The surface our binder covers is a mostly helical patch of Kelch-like protein 8 from Fusarium, where valine, leucine and isoleucine side chains lie alongside a tyrosine and several charged residues. The binder is an 88-residue minibinder that meets this patch chiefly with its first and fourth helices.

Here is the target: MDPKPIEAFGASLQGYYNNKCLSDVVIRCNGQEFAVHSLVLFCHSDYFKKQLTETWKESADKIIEITDFDTNIVEAMLRFIYSFDCDVRPNTPPLIFHAKVYQIGDKYGIETLKKQASNKVERIVNEAEVATKYVSDLVDAITVMYTTTPPGDRGLRDIVV

And here is the starting binder: ESFLEGFERIMKYFEEDIKEYGKKVPIVDMEEAKKEYEELLKKYESDPEKQKEAKEFWERLVKRFEENGGEYGLFMLFKTFRLYFENN

Predicted structure:
Amino acid sequence: MDPKPIEAFGASLQGYYNNKCLSDVVIRCNGQEFAVHSLVLFCHSDYFKKQLTETWKESADKIIEITDFDTNIVEAMLRFIYSFDCDVRPNTPPLIFHAKVYQIGDKYGIETLKKQASNKVERIVNEAEVATKYVSDLVDAITVMYTTTPPGDRGLRDIVV
Amino acid sequence: ESFLEGFERIMKYFEEDIKEYGKKVPIVDMEEAKKEYEELLKKYESDPEKQKEAKEFWERLVKRFEENGGEYGLFMLFKTFRLYFENN
């Protein structure tokens, strides 16, 4: 069965996650570095596009320091950018994780990432079988949602209020 | 932080959100919530400490609901308490 062109491109793109081949940007978070490709970032985020094009004048290395998110959240954003999905890692509370993925998506203007994060929050909260597995972090997750969004941002608040 | 302390913080967030945003949010049928509460009490009828905890939570929930005119949803907090309670 032949893959469709978009699926073939996506499979090829996934292989460039954190791959130095043709990489022209380094994202650094808590001492960890991720090799990234400016064109891929530009396709997802006008924020990164503006940030990188405003600093491109010189031949200096393009390094983006991210200090306001934990490394697992930055990794989730970058995996989404290259593979269009982000997974919960075993040692991360899943509601808090997706609330913070929503937050990083909002900071960098990646609306599809925000939607994926809100869908995962909604699934966890509304599916009794799944909600049982993650009940321990709900209060803290709601705290994150209410301290990181303004009242007019209803993407997470409407799910839990 | 105890669960009840977190519960109070979340109720404050919801109250402020509704006041500031101005949008009325759906409220779970209190008859359904009461039935779930009564089922929880019966499930743990031989455990006085769990009975006491469930009653204190229910009383706080109803008090806050009544103080706010029954105009905002506390269903998620009750559902969360029930799930927390059943896993501890």
């Amino acid at each position: 069965m032949d893959p469709k062109p978009i699926e073939a491109f996506g499979a090829s793109l996934q292989g460039y996650y954190n791959n130095k081949c043709l990489s022209d940007v380094v994202i650094r978070c808590n001492g960890q570095e991720f090799a990234v490709h400016s064109l891929v970032l530009f396709c997802h985020s006008d924020y990164f596009k503006k940030q990188l094009t405003e600093t491109w004048k010189e031949s200096a290395d393009k390094i983006i320091e991210i200090t306001d998110f934990d490394t697992n959240i930055v990794e989730a954003m970058l995996r989404f950018i290259y593979s269009f999905d982000c997974d919960v890692r075993p040692n991360t509370p899943p509601l808090i994780f997706h609330a913070k993925v929503y937050q990083i998506g909002d900071k960098y203007g990646i609306e599809t990432l925000k939607k994926q994060a809100s869908n995962k929050v909604e699934r966890i909260v509304n599916e009794a079988e799944v909600a049982t597995k993650y009940v321990s972090d709900l209060v803290d997750a709601i705290t994150v949602m209410y301290t990181t969004t303004p009242p007019g941002d209803r993407g997470l608040r409407d799910i839990v209020v | 932080e105890s669960f009840l302390e977190g519960f109070e913080r979340i109720m404050k967030y919801f109250e402020e959100d509704i006041k500031e945003y101005g949008k009325k949010v759906p409220i779970v049928d209190m008859e359904e919530a009461k039935k779930e509460y009564e089922e929880l009490l019966k499930k743990y009828e031989s455990d006085p400490e769990k009975q006491k905890e469930a009653k204190e939570f229910w009383e706080r929930l109803v008090k806050r609901f009544e103080e706010n005119g029954g105009e905002y949803g506390l269903f998620m907090l009750f559902k969360t308490f029930r799930l927390y309670f059943e896993n501890n």

We compare each mutant with the template, meaning the best design so far. All structures and binding effects here are computed, and confirming them would take experiments.

## Mutant 1: D17Q

We begin in helix 1, where the binder's Asp17 rests against the target's Tyr146, hydrogen-bonds to it, and forms salt bridges with Arg154 and Arg157. With D17Q, predicted affinity falls sharply. The mutant has no reliable pose, so we cannot read its contacts, but losing the negative charge beside those arginines is the likely cause.

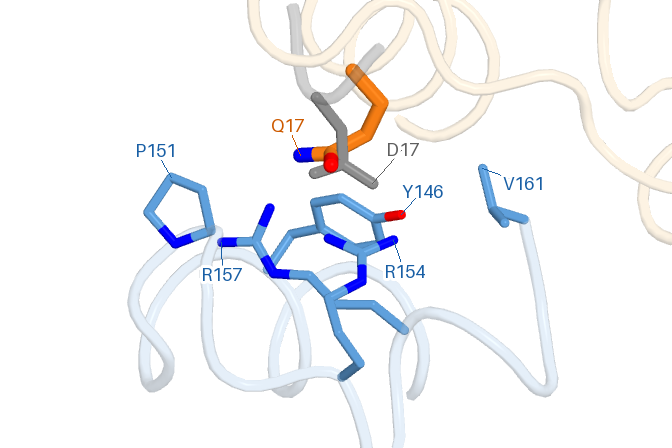
D17Q overlaid on the template's pose near target Tyr146, Arg154 and Arg157, with the old side chain gray, the new one orange and target residues blue. Each close-up shows one of several predicted models, with close polar atoms joined by dashes; some don't hold up in repeat predictions, and the text doesn't count them.

## Mutant 2: D17R

D17R replaces the same aspartate, partner of the target's tyrosine and arginines, with a positive residue. Predicted affinity again falls steeply, and the binder's placement is uncertain. Together, the two substitutions suggest that this site needs a carboxylate.

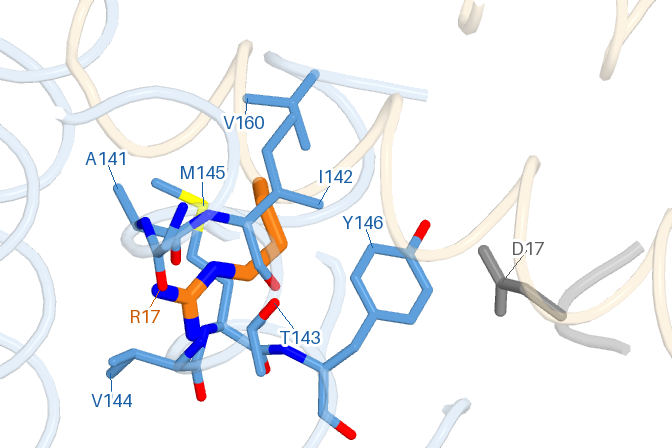
D17R overlaid on the template's pose, with target Ile142, Thr143, Tyr146 and Val160.

## Mutant 3: E20W

Further along helix 1, Glu20 only grazes the target's Pro151, and E20W puts a large aromatic ring there. Predicted affinity holds about level. The tryptophan finds no lasting contact, so its extra surface apparently goes unused.

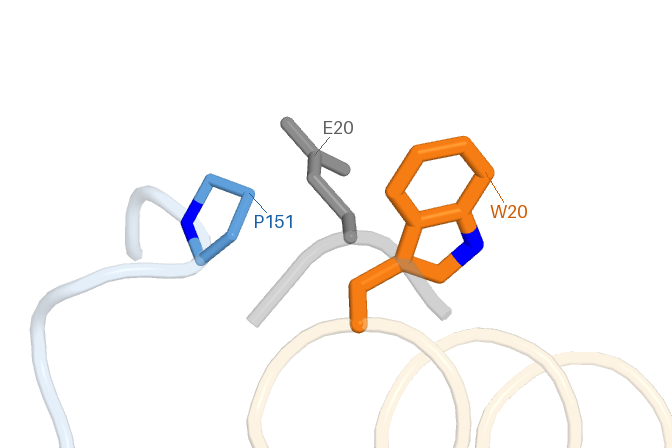
E20W beside target Pro151.

## Mutant 4: G6K

Gly6, early in helix 1, makes only glancing contact with the target's Val139. When G6K gives it a side chain, predicted affinity rises, and this mutant becomes the template. Lys6 lies against target Val139 and Asp140 and forms a salt bridge with the latter, while the binder's Glu1 no longer sits near that like charge. Better charge pairing probably helps, and replacing glycine may also steady the helix.

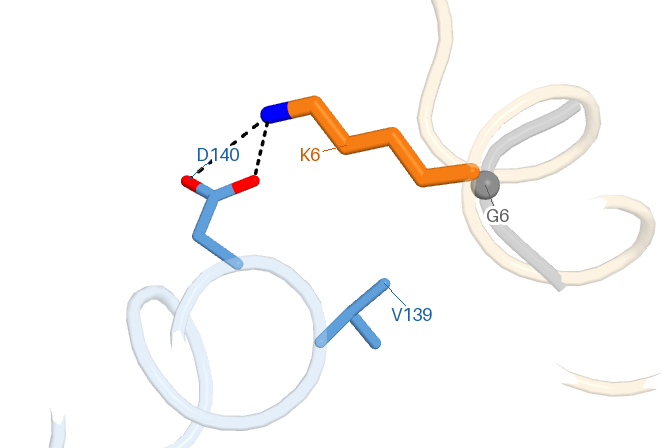
G6K with target Val139 and Asp140.

## Mutant 5: I10W

One turn along, the binder's Ile10 nestles against the target's Val139 and Ile142. I10W enlarges it, and predicted affinity falls. Tryptophan reaches the same partners, so the contacts alone don't explain the loss; perhaps the rigid ring fits less comfortably.

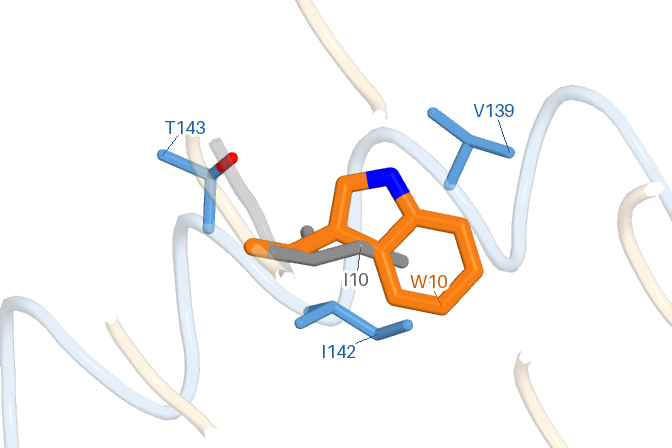
I10W with target Val139, Ile142 and Thr143.

## Mutant 6: T80I

Now we cross to helix 4, where Thr80 leans on the target's Leu138. T80I brings a rise in predicted affinity, and we carry it forward. Ile80 touches both Leu138 and Val139, plausibly suiting these nonpolar neighbours better than a hydroxyl does. Elsewhere, the binder's Lys23 settles against target Asp158.

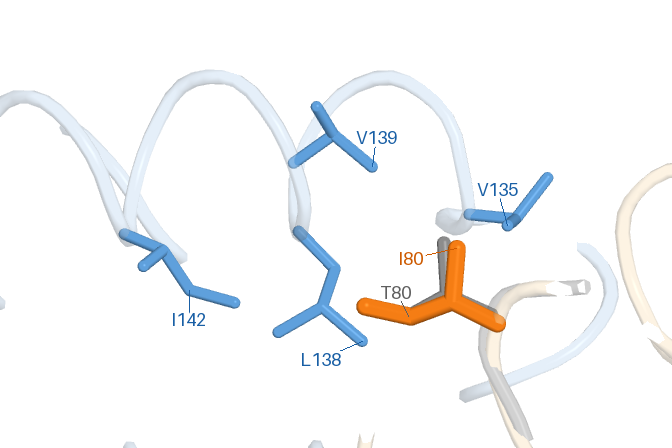
T80I among target Val135, Leu138, Val139 and Ile142.

## Mutant 7: N87L

Asn87, in the binder's terminal loop, just brushes the target's Thr132. N87L makes it hydrophobic, and predicted affinity falls. Leucine actually sits more snugly against Thr132, so the contacts leave this loss unexplained. Closer contact does not guarantee a better design.

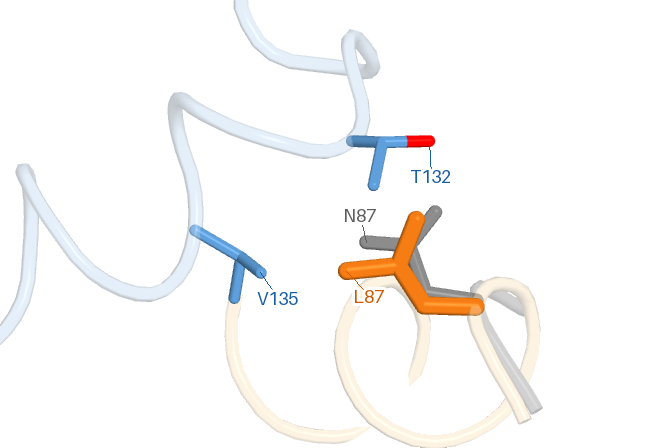
N87L near target Thr132 and Val135.

## Mutant 8: K79Q

Back in helix 4, Lys79 donates a hydrogen bond to the backbone of the target's Val125. Predicted affinity falls with K79Q. Glutamine keeps no stable contact; although it can donate hydrogen bonds, it may be too short to make this one.

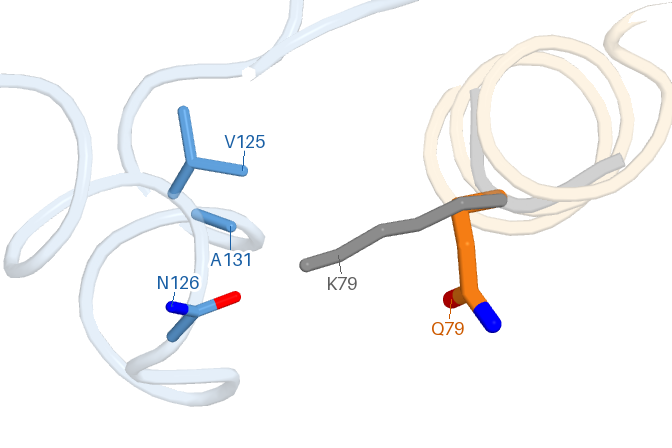
K79Q with target Val125, Asn126 and Ala131.

## Mutant 9: G73I

Gly73 lies in the binder's second strand and has no persistent contact with the target. With G73I, predicted affinity rises, so the substitution joins the template. Isoleucine doesn't engage the target either. It might stiffen or fill out the binder's own fold, but that is conjecture.

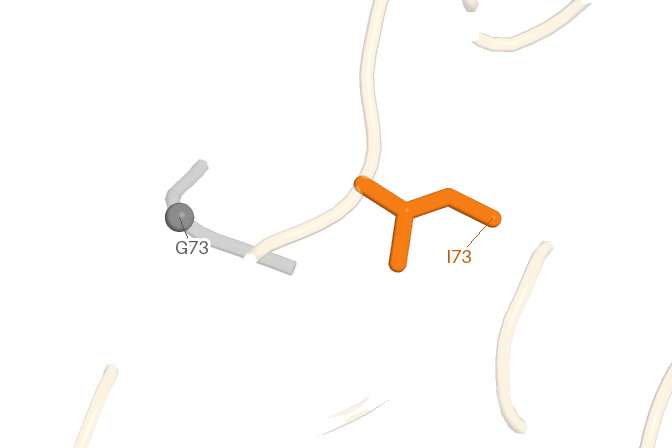
G73I, with the earlier binder overlaid on the new pose and no target residue near enough to draw.

## Mutant 10: K23R

Lys23, in a binder loop, now lies against the target's Asp158 and forms a salt bridge with it. K23R keeps the charge, and predicted affinity is essentially unchanged. Arginine merely skims target Val161, which suggests that the bridge contributes little. The template keeps its lysine.

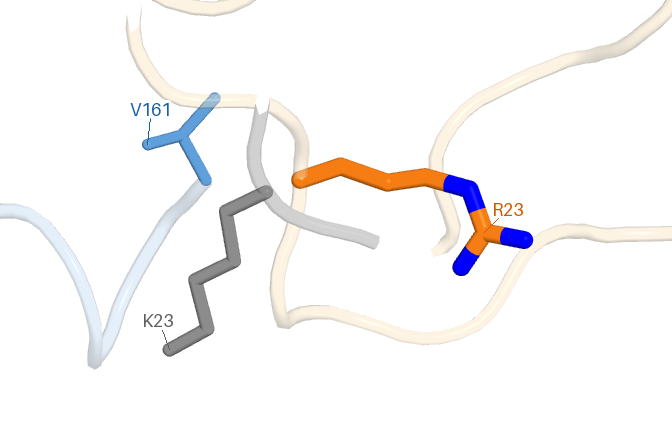
K23R near target Val161, with the earlier binder overlaid on the new pose.

## Mutant 11: L83E

In helix 4, Leu83 sits against the target's Ala131, Thr132 and Val135. L83E introduces an acid, and predicted affinity falls a long way. Glutamate still reaches Thr132 and Val135 but loses Ala131. The binder also loses the Lys79 hydrogen bond to target Val125, and Glu20's contact with target Pro151. Pressing a charge onto this largely nonpolar patch probably strips away water without offering a partner in return.

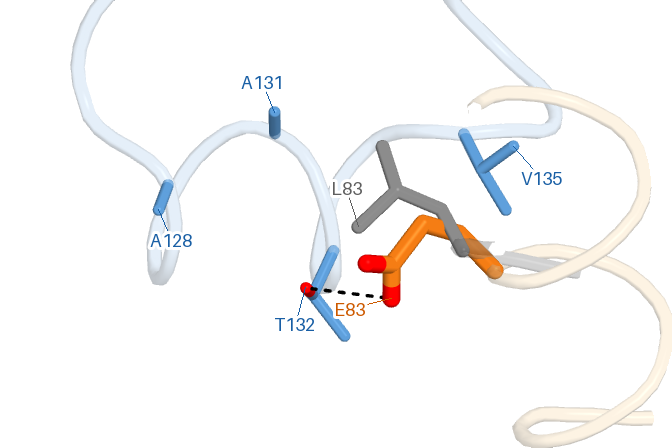
L83E with target Ala128, Ala131, Thr132 and Val135.

## Mutant 12: K23D

We return to the binder's Lys23 and its salt bridge to target Asp158, this time reversing the charge with K23D. Predicted affinity hardly moves. Aspartate has no regular partner, and binder Ile18 and Glu20 lose contact with target Val161 and Pro151, respectively. Presumably the loop can leave an unsuitable charge out in solvent.

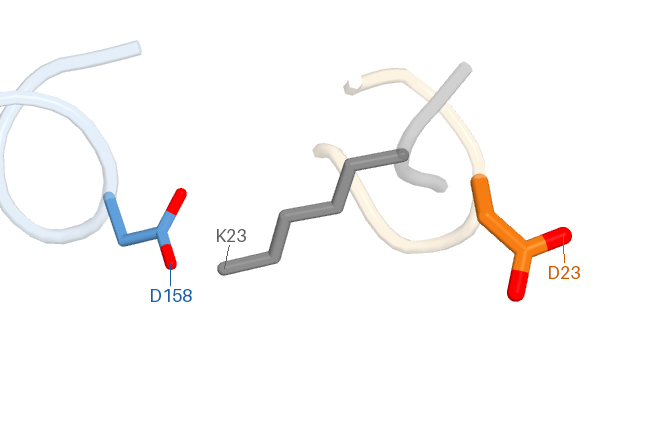
K23D with target Asp158.

## Mutant 13: F14G

Phe14, in helix 1, spreads its ring across the target's Ile142, Tyr146, Val160 and Val161. F14G removes the side chain, and we see a fall in predicted affinity. Glycine scarcely reaches Tyr146 and Val161, although binder Met76 gains contact with target Val125. The likely cost is a hydrophobic gap, perhaps with a looser helix too.

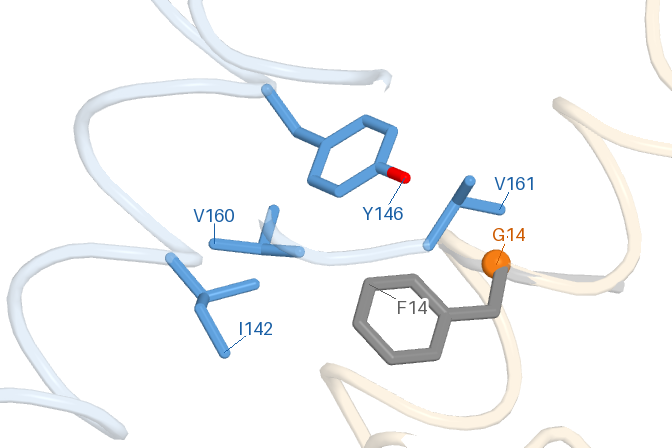
F14G facing target Ile142, Tyr146, Val160 and Val161.

## Mutant 14: I80V

The template's Ile80 covers target Leu138 and Val139, and I80V trims it by one carbon. Predicted affinity stays about the same, so isoleucine remains. Valine retains only Val139, while binder Glu20 and Lys23 ease away from target Pro151 and Asp158. Since valine is shaped much like threonine, nonpolar character seems to matter more here than length.

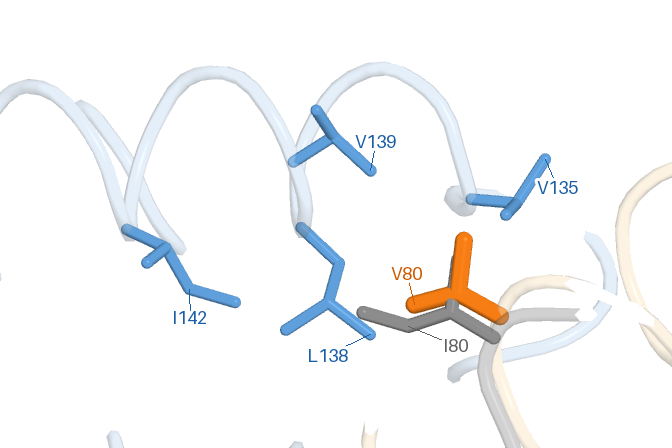
I80V among target Val135, Leu138, Val139 and Ile142.

## Mutant 15: K23Y

K23Y exchanges the binder's loop lysine, paired with target Asp158, for an aromatic residue. There is no appreciable change in predicted affinity. Tyrosine makes no sustained contact, and binder Glu20 slips off target Pro151. With positive, negative and aromatic residues faring alike, position 23 looks peripheral.

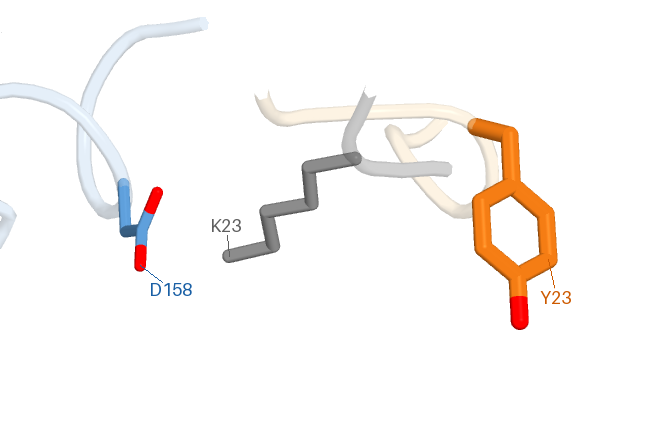
K23Y with target Asp158.

## Mutant 16: E20R

In the template, Glu20 of helix 1 rests on the target's Pro151. Reversing its charge with E20R leaves predicted affinity roughly where it was. Arginine also rests on Pro151, and binder Tyr21 gains a hydrogen bond to that proline's backbone, to no evident benefit. As with tryptophan, side-chain identity seems to count for little here.

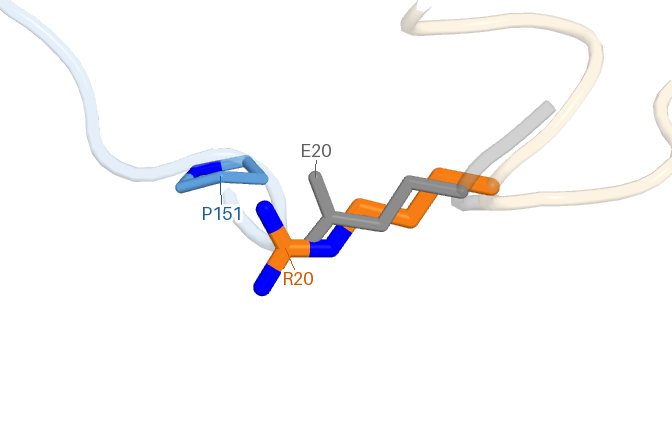
E20R beside target Pro151.

## Mutant 17: Y13F

Tyr13, also in helix 1, lies against the target's Thr143 and Tyr146. Y13F removes its hydroxyl, and predicted affinity remains about steady, so the template stands. Phenylalanine keeps both partners, suggesting that the ring does the work.

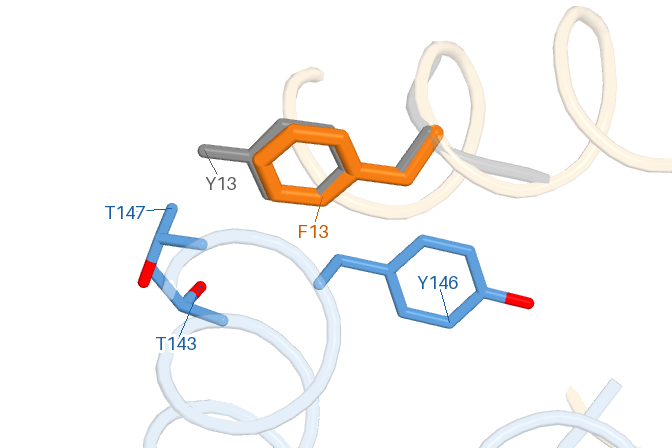
Y13F with target Thr143, Tyr146 and Thr147.

## The design and its target

The best design in this series carries G6K, G73I and T80I, and its predicted affinity is far above that of the starting binder, with a confidently modelled interface.

Its sequence is: ESFLEKFERIMKYFEEDIKEYGKKVPIVDMEEAKKEYEELLKKYESDPEKQKEAKEFWERLVKRFEENGGEYILFMLFKIFRLYFENN

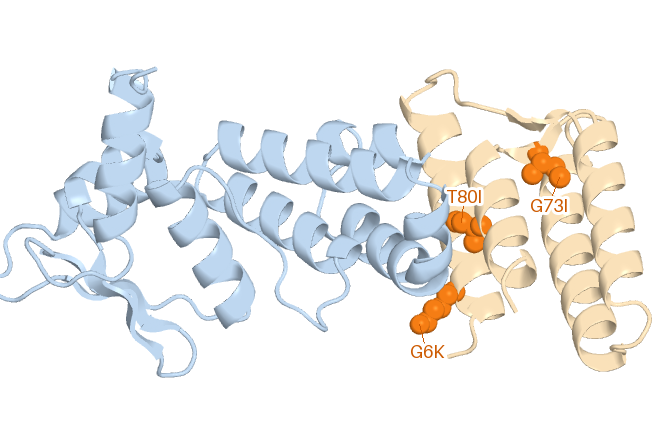
The whole final complex, with the target pale blue, the binder pale orange, and the side chains from G6K, G73I and T80I as orange spheres.

So what does this target want? On helix 1, the predictions favor aspartate at position 17, facing the target's Tyr146, Arg154 and Arg157, and lysine at 6, facing its Asp140. Between them, they favor a compact hydrophobic residue at 10, an aromatic ring at 13, and phenylalanine at 14 to cover the nonpolar surface around target Ile142.

On helix 4, they favor lysine at 79 to reach the backbone of target Val125, isoleucine or valine at 80 beside target Val139, and leucine at 83 against target Ala131, Thr132 and Val135. Away from the interface, isoleucine is preferred to glycine at binder position 73, while positions 20 and 23 tolerate every substitution tried.

The predictions argue against tryptophan at 10, glycine at 14, glutamine at 79 and leucine at 87. Above all, they warn against neutralizing or reversing the binder's charge at 17, or putting an acid at 83.